User: The target is Replication factor A protein 3 from Sistotremastrum.

Target sequence: MATTATPVFPTDTRVTGDMLADFVGERVRIVGKVSQIDTQTASLRLGDNELVDLKLSEGVVITDSIIEVVGILEARRVLRVDRLLNMGEDEGVIEISDKTTRLMHKPQFANMFGSMYGDHPARYARAVRAETDEARSQS

Starting nanobody, numbered sequentially: EVQLVESGGGLVQAGGSLRLSCAASGSISSIYAMGWYRQAPGKQRVVVASISSNGYTYYSNSVKGRFTISRDNAKNTVYLQMNSLKPEDTAVYYCWLFGSGAKKYWGQGTQVTVSS

Here is the predicted structure of the unmutated complex.
């Protein structure tokens, strides 16, 4: 169930599977393919094949194989979901989302995307390492 | 293997009603949800409505208040009651079933045409 009470949600940070260990305890946004599903939980496969267990809110119905979820990363592979967007059936969406996410973490954009990308030194340093590794592998 | 058989489509005047049915058969181990997509000419498929095995429902904003999804658990059948139909509702309506292993099945589609 989407919130209707407050005009401002807590900031969330887009991450890829290889970044998860650095964002435990933070509110994150991930995109993946549903791989196991029941009415209370789901497993989400990310672009790097990392699996994340989702704790779903009551009343939530997943309709699409590809979803974006936002919530608190309670453990490296456990996300308590507070927002969910159904994103269709095309797995190519995951790849595009991962590339966009890695772009957002590049150091030259530190002042453009939320505090978790720029003004938080520990998270910024971890984001720079992840972006550097990805750029080297893709160039 | 699961098969989905849709029925109830057709031609109707604006303001009218139709009821779509979709029966699931085959090797159905566990059903998470069933629902309907529609695809209008030249457009992508979009979600219309869904119902989970424990009764939670979802409706797209364009149909909320006019369409009602329901399910007969004993028959593994889902229904879509479509009231106050508009020309914009003209589309092929596809039933779908989402199994607990995240396997998704699709029906053949049934045409709904709403004339002005």
């Amino acid at each position: 169930m989407a919130t209707t009470a407050t005009p401002v949600f807590p900031t969330d940070t887009r991450v890829t599977g290889d970044m998860l260990a650095d964002f435990v305890g933070e509110r994150v946004r991930i995109v993946g393919k549903v791989s196991q599903i029941d009415t209370q939980t789901a497993s989400l496969r990310l672009g790097d094949n990392e699996l994340v267990d989702l704790k779903l809110s009551e009343g939530v119905v997943i309709t699409d194989s590809i979803i974006e979820v936002v919530g608190i990363l309670e453990a490296r592979r456990v996300l308590r979901v507070d927002r969910l967007l159904n994103m269709g059936e095309d797995e190519g969406v995951i790849e595009i989302s991962d590339k966009t996410t890695r772009l957002m973490h590049k150091p030259q954009f530190a002042n453009m995307f939320g505090s978790m990308y720029g003004d938080h030194p520990a998270r910024y340093a971890r984001a720079v390492r992840a972006e550097t590794d990805e750029a080297r592998s893709q160039s | 293997e699961v098969q989905l058989v849709e029925s109830g489509g057709g031609l109707v005047q604006a303001g009218g009603s139709l009821r779509l049915s979709c029966a699931a058969s085959g090797s159905i181990s566990s059903i998470y949800a069933m629902g309907w997509y529609r695809q209008a000419p030249g457009k992508q498929r979009v979600v219309v409505a869904s119902i989970s095995s424990n009764g939670y429902t979802y409706y797209s904003n364009s149909v909320k208040g006019r369409f009602t999804i329901s399910r007969d658990n004993a028959k593994n059948t889902v229904y879509l009651q479509m009231n106050s139909l508009k020309p914009e509702d003209t589309a092929v309506y596809y039933c779908w079933l989402f199994g607990s292993g995240a396997k998704k099945y699709w029906g053949q589609g049934t045409q709904v045409t709403v004339s002005s």

Advisor: All structures and binding changes here are computed predictions, not measurements.

User: The first trial makes S52→G in the binder's CDR2 and G101→D in CDR3. S52 grazes target V61, and G101 grazes target S35 and Q36. How is the favourability of binding affected?

Advisor: It is predicted to be essentially unaffected, so the starting design remains the baseline. G52 makes no steady contact, and D101 only brushes S35 and Q36. Framework Y37 loses its hydrogen bond to target D64, while binder Y56 gains one to target E58.

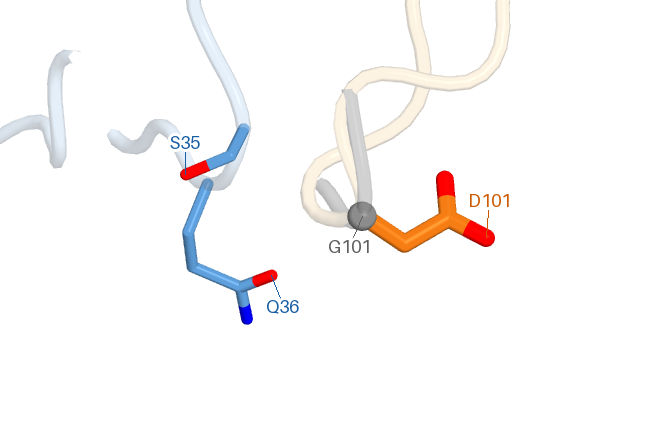
G101→D beside target S35 and Q36, with the old side chain gray, the new one orange and target residues blue. In every panel, a dashed line is a polar contact in that particular model; some don't hold up in repeat predictions, and the text doesn't count them.

User: Is G101→D alone, at that same light contact, bad news for binding?

Advisor: No, it is predicted to be good news, and this becomes the baseline. D101 still only brushes the target, but binder F98 now packs on target I37. Replacing a flexible glycine may steady CDR3. The comparison suggests that S52→G cancels this benefit in the first trial.

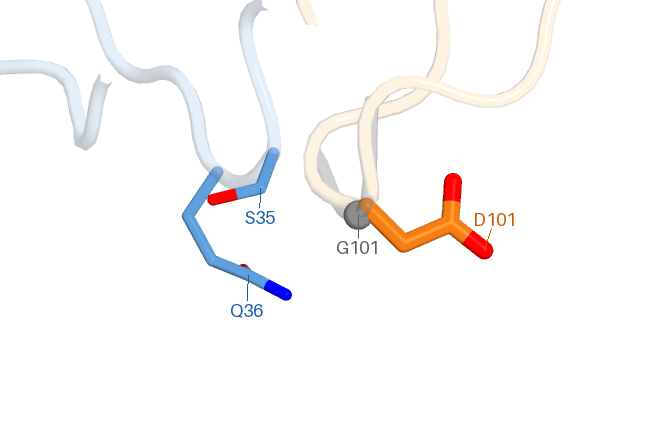
G101→D beside target S35 and Q36.

User: Evaluate S52→T, Y58→M and S100→K. In CDR2, S52 grazes target T39 and V61, and Y58 grazes V61. In CDR3, S100 forms a backbone-to-backbone hydrogen bond with target I37.

Advisor: A better binder by prediction, and all three swaps carry forward. T52 packs on V61, and M58 on V61 and T63. K100 keeps the backbone bond, packs on I37 and D38, and forms a salt bridge with D38. Nonpolar packing and charge pairing could both help, but no swap is isolated here.

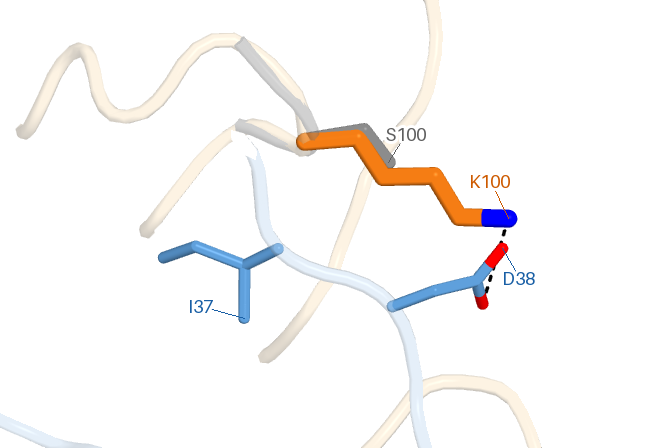
S100→K beside target I37 and D38.

User: Would T57→W in CDR2, with G99→F and A102→I in CDR3, bind differently from the baseline? T57 brushes target V61, G99 brushes I37, and A102 packs on the target strand at V34 and S35.

Advisor: Yes, far more weakly in the prediction, so the baseline stays. I102 extends to Q36 and I37, but W57 hardly touches V61 and F99 finds no steady partner. Binder F98 loses target D64, and Y56 loses target G59. The added bulk may shift the binder's fit.

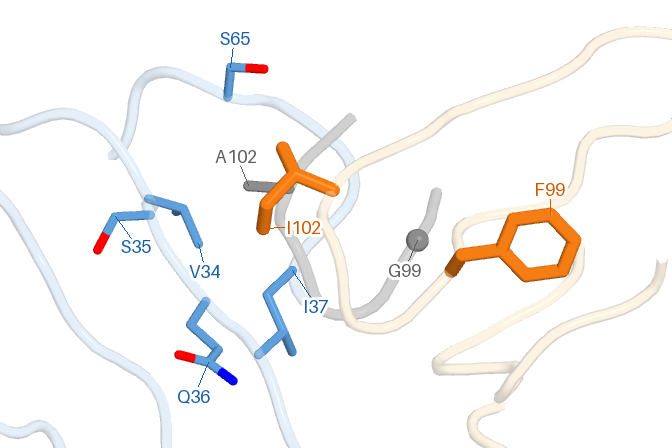
A102→I and G99→F near target V34, S35, Q36 and I37.

User: What's the binding outcome of Y56→L, F98→M and G99→V? Y56 in CDR2 packs on target loop residues E58 and G59. F98 in CDR3 packs on V34, I37, T63 and D64, and G99 grazes I37.

Advisor: A predicted reduction, so none is kept. L56 touches G59 and V61, M98 retains only I37, and V99 has no steady contact. Methionine may cover this patch less well than a broad aromatic ring, though the other swaps could contribute.

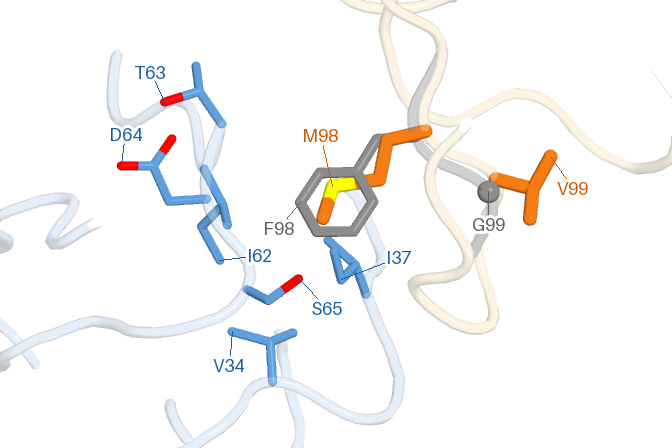
F98→M and G99→V near target V34, I37, T63 and D64.

User: How is the favourability of binding affected by Y56→H and F98→Y, starting from those same contacts?

Advisor: It is predicted to go down, and the baseline stays. H56 still packs on target E58 and G59. Y98 trades V34 for I62 and adds a hydrogen bond to the D64 backbone. These contacts don't explain the decline.

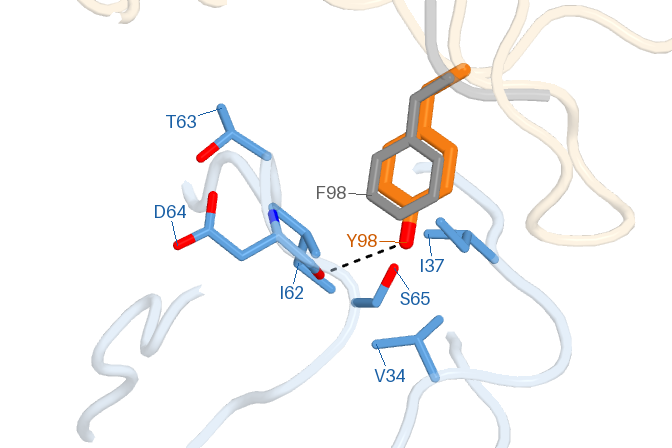
F98→Y near target I37, I62, T63 and D64.

User: Is F98→Y by itself, replacing the ring against target V34, I37, T63 and D64, bad news?

Advisor: Neither good nor bad in the prediction, so F98 stays. Y98 makes the same contacts as in the previous trial, and its hydrogen bond brings no clear gain. That points to Y56→H as the earlier liability, perhaps because the smaller, more polar ring packs less well.

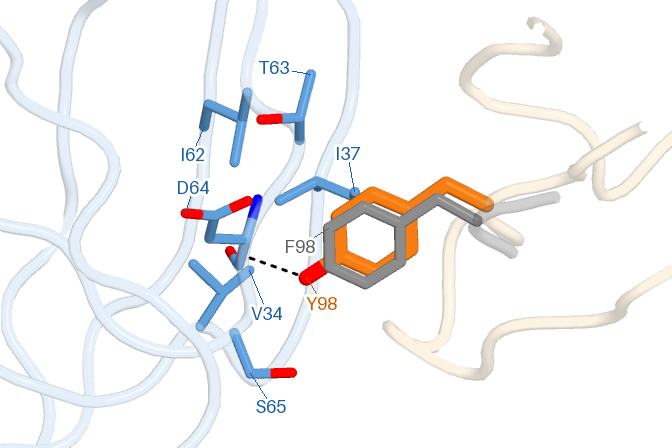
F98→Y near target I37, I62, T63 and D64.

User: Evaluate K104→E in CDR3. K104 hydrogen-bonds to the target's T63 backbone, and both packs and forms a salt bridge with E89.

Advisor: A far worse binder by prediction, so K104 stays. No reliable binding position emerges. Glutamate's side chain cannot donate that hydrogen bond, and its negative charge would probably repel target E89 and D64.

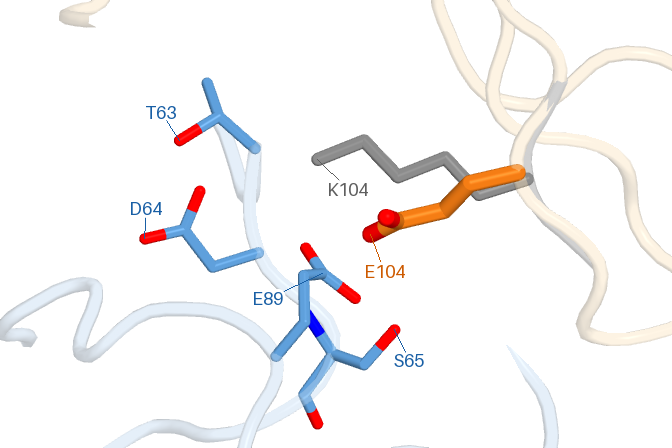
K104→E, overlaid on the baseline pose, near target T63, D64 and E89.

User: Would Y32→D, T52→S and M58→Y change binding? Y32 in CDR1 packs on target I37, D38 and I62 and hydrogen-bonds to the I62 backbone. T52 packs on V61, and M58 on V61 and T63.

Advisor: Yes, it is predicted to be far weaker, and the baseline stands. The binder's placement becomes uncertain. S52 and Y58 both occur in earlier designs that dock, which casts suspicion on D32. It removes the ring and puts a negative charge near target D38.

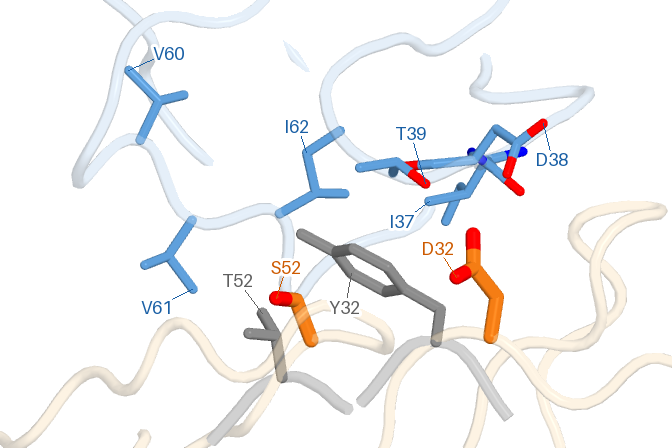
Y32→D and T52→S near target I37, D38, V61 and I62.

User: What's the outcome of Y32→F with S53→R? Y32 has the contacts just described, while S53 in CDR2 has no steady partner.

Advisor: A large predicted reduction, so neither is kept. Again there is no trustworthy pose. Phenylalanine lacks the hydroxyl that presumably bonds to the target's I62 backbone, but the bulky arginine could also be responsible.

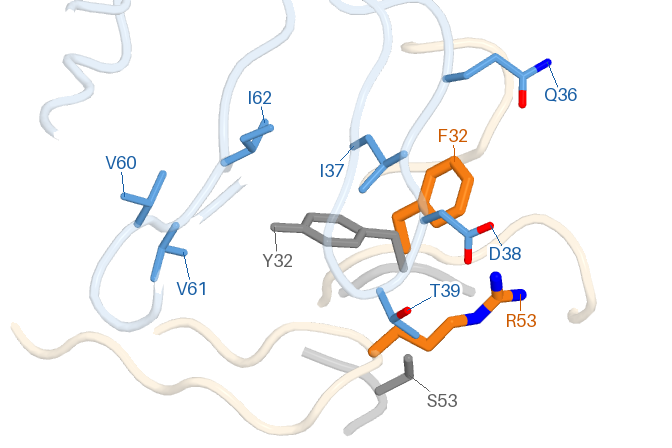
Y32→F and S53→R near target I37, D38, V61 and I62.

User: How do S50→A in CDR2 and G99→S in CDR3 affect the favourability of binding? S50 grazes target V61 and T63, and G99 grazes I37.

Advisor: It is predicted to go up, making this the baseline. Both residues keep the same faint contacts, which leaves the gain unexplained. Alanine may suit the nonpolar V61, or serine may restrain the loop.

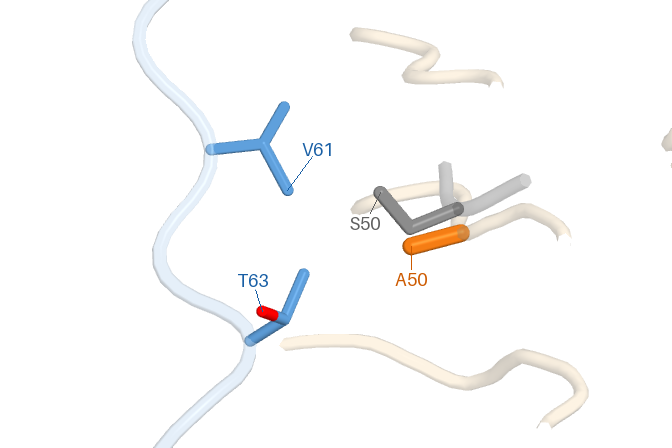
S50→A beside target V61 and T63.

User: Is Y32→K bad news? In this baseline, Y32 packs on target I37 and I62 and bonds to the I62 backbone.

Advisor: Yes, very bad news for predicted binding, so Y32 stays. K32 packs on I37 and D38 and forms a salt bridge with D38, but loses both interactions with I62. Binder K104 also loses a salt bridge that it makes with D64 in the baseline. The new charge pair apparently cannot replace tyrosine's ring and hydrogen bond.

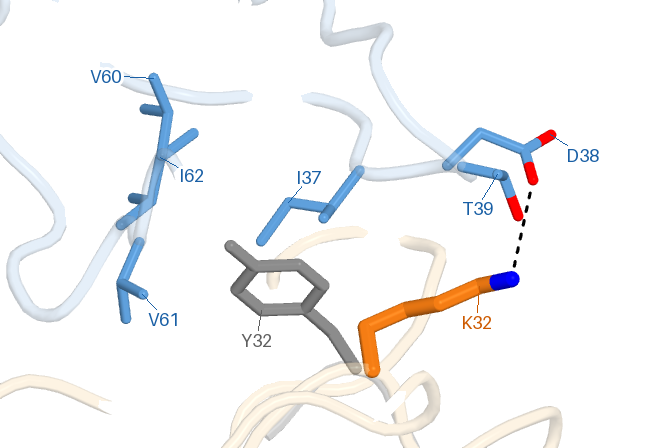
Y32→K near target I37, D38 and I62.

User: Evaluate N54→Q and T57→S in CDR2, with A102→M. N54 packs on target T39, T57 brushes V61, and A102 packs on V34 and S35.

Advisor: A far worse binder by prediction, and the baseline holds. Q54 and S57 keep those contacts, and M102 adds I37. However, binder Y37 and F98 both lose target D64. As with I102, a larger side chain may displace CDR3, though neither is tested alone.

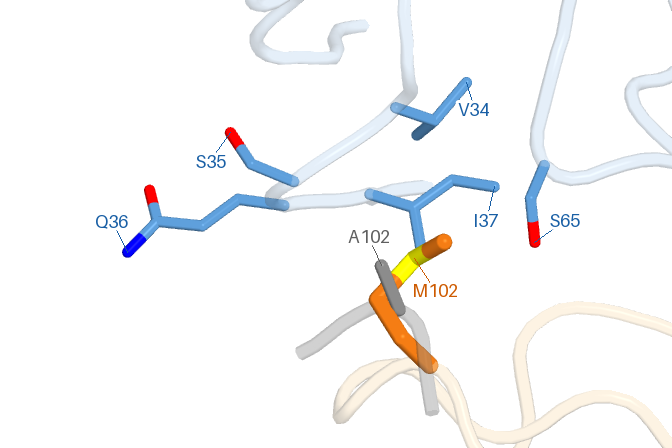
A102→M near target V34, S35 and I37.

User: Would Y32→V, N54→L and K104→Y bind any differently? Y32 holds target I37 and I62, N54 touches T39, and K104 engages T63, D64 and E89.

Advisor: Yes, far more weakly in the prediction, so none carries forward. No dependable pose is found. Losing both the ring at 32 and the positive charge at 104 is the likely cause, while the effect of L54 is unknown.

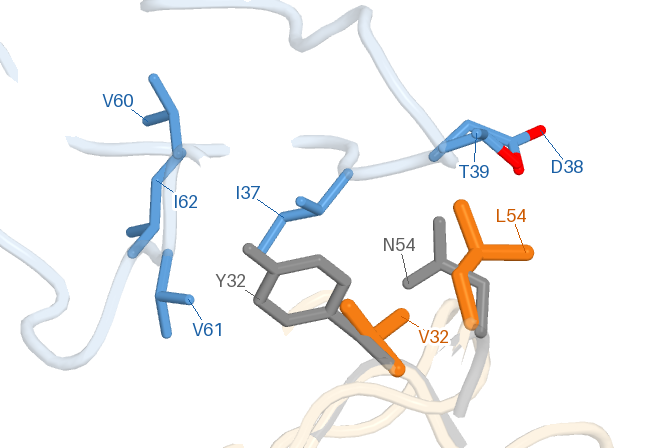
Y32→V and N54→L, overlaid on the baseline pose, near target I37, T39 and I62.

User: What's the outcome of K100→Q? K100 bonds to the target's I37 backbone, packs on I37 and D38, and pairs with the charge of D38.

Advisor: No meaningful predicted shift, so K100 stays. Q100 keeps only the backbone bond, while binder Y32 and N54 gain interactions with target T39. The salt bridge seems dispensable, or these contacts compensate.

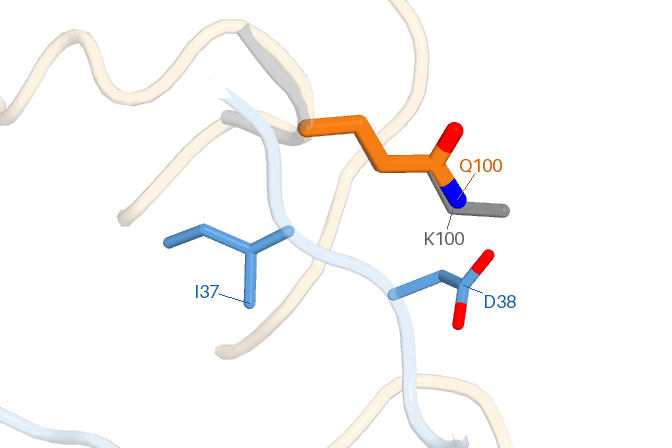
K100→Q beside target I37 and D38.

User: Which design is best overall, and what does this target want?

Advisor: The best carries S50→A, S52→T, Y58→M, G99→S, S100→K and G101→D. It is predicted to bind far better than the start, with a confidently modelled interface.

Final sequence: EVQLVESGGGLVQAGGSLRLSCAASGSISSIYAMGWYRQAPGKQRVVVAAITSNGYTMYSNSVKGRFTISRDNAKNTVYLQMNSLKPEDTAVYYCWLFSKDAKKYWGQGTQVTVSS

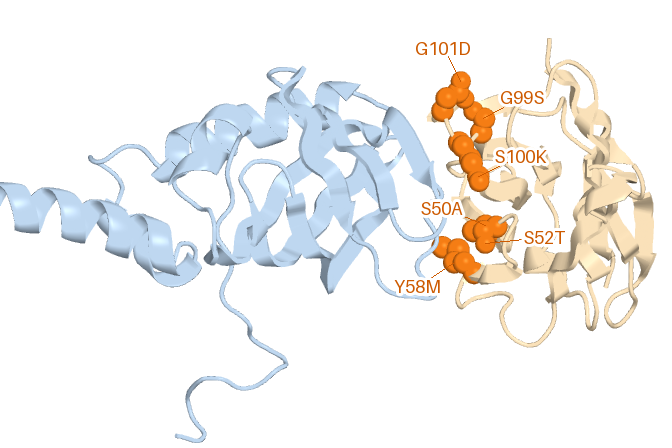
The final complex, with the target pale blue, the binder pale orange and changed side chains as orange spheres.

The predictions favor tyrosine at binder position 32, against target I37 and I62, and a positive lysine at 104, by D64 and E89. Position 98 suits phenylalanine or tyrosine, and 56 prefers tyrosine over target E58 and G59. Binder Y37 and W96 hold target T63, though neither is varied. T52 and M58 are favored as part of a group and cover target V61. Position 100 bonds through its backbone and accepts lysine or glutamine, while 101 prefers aspartate to glycine.

The predictions argue against replacing Y32, even to gain a salt bridge, and against a negative charge at 104. On weaker evidence from combined swaps, they also favor keeping 99 and 102 small.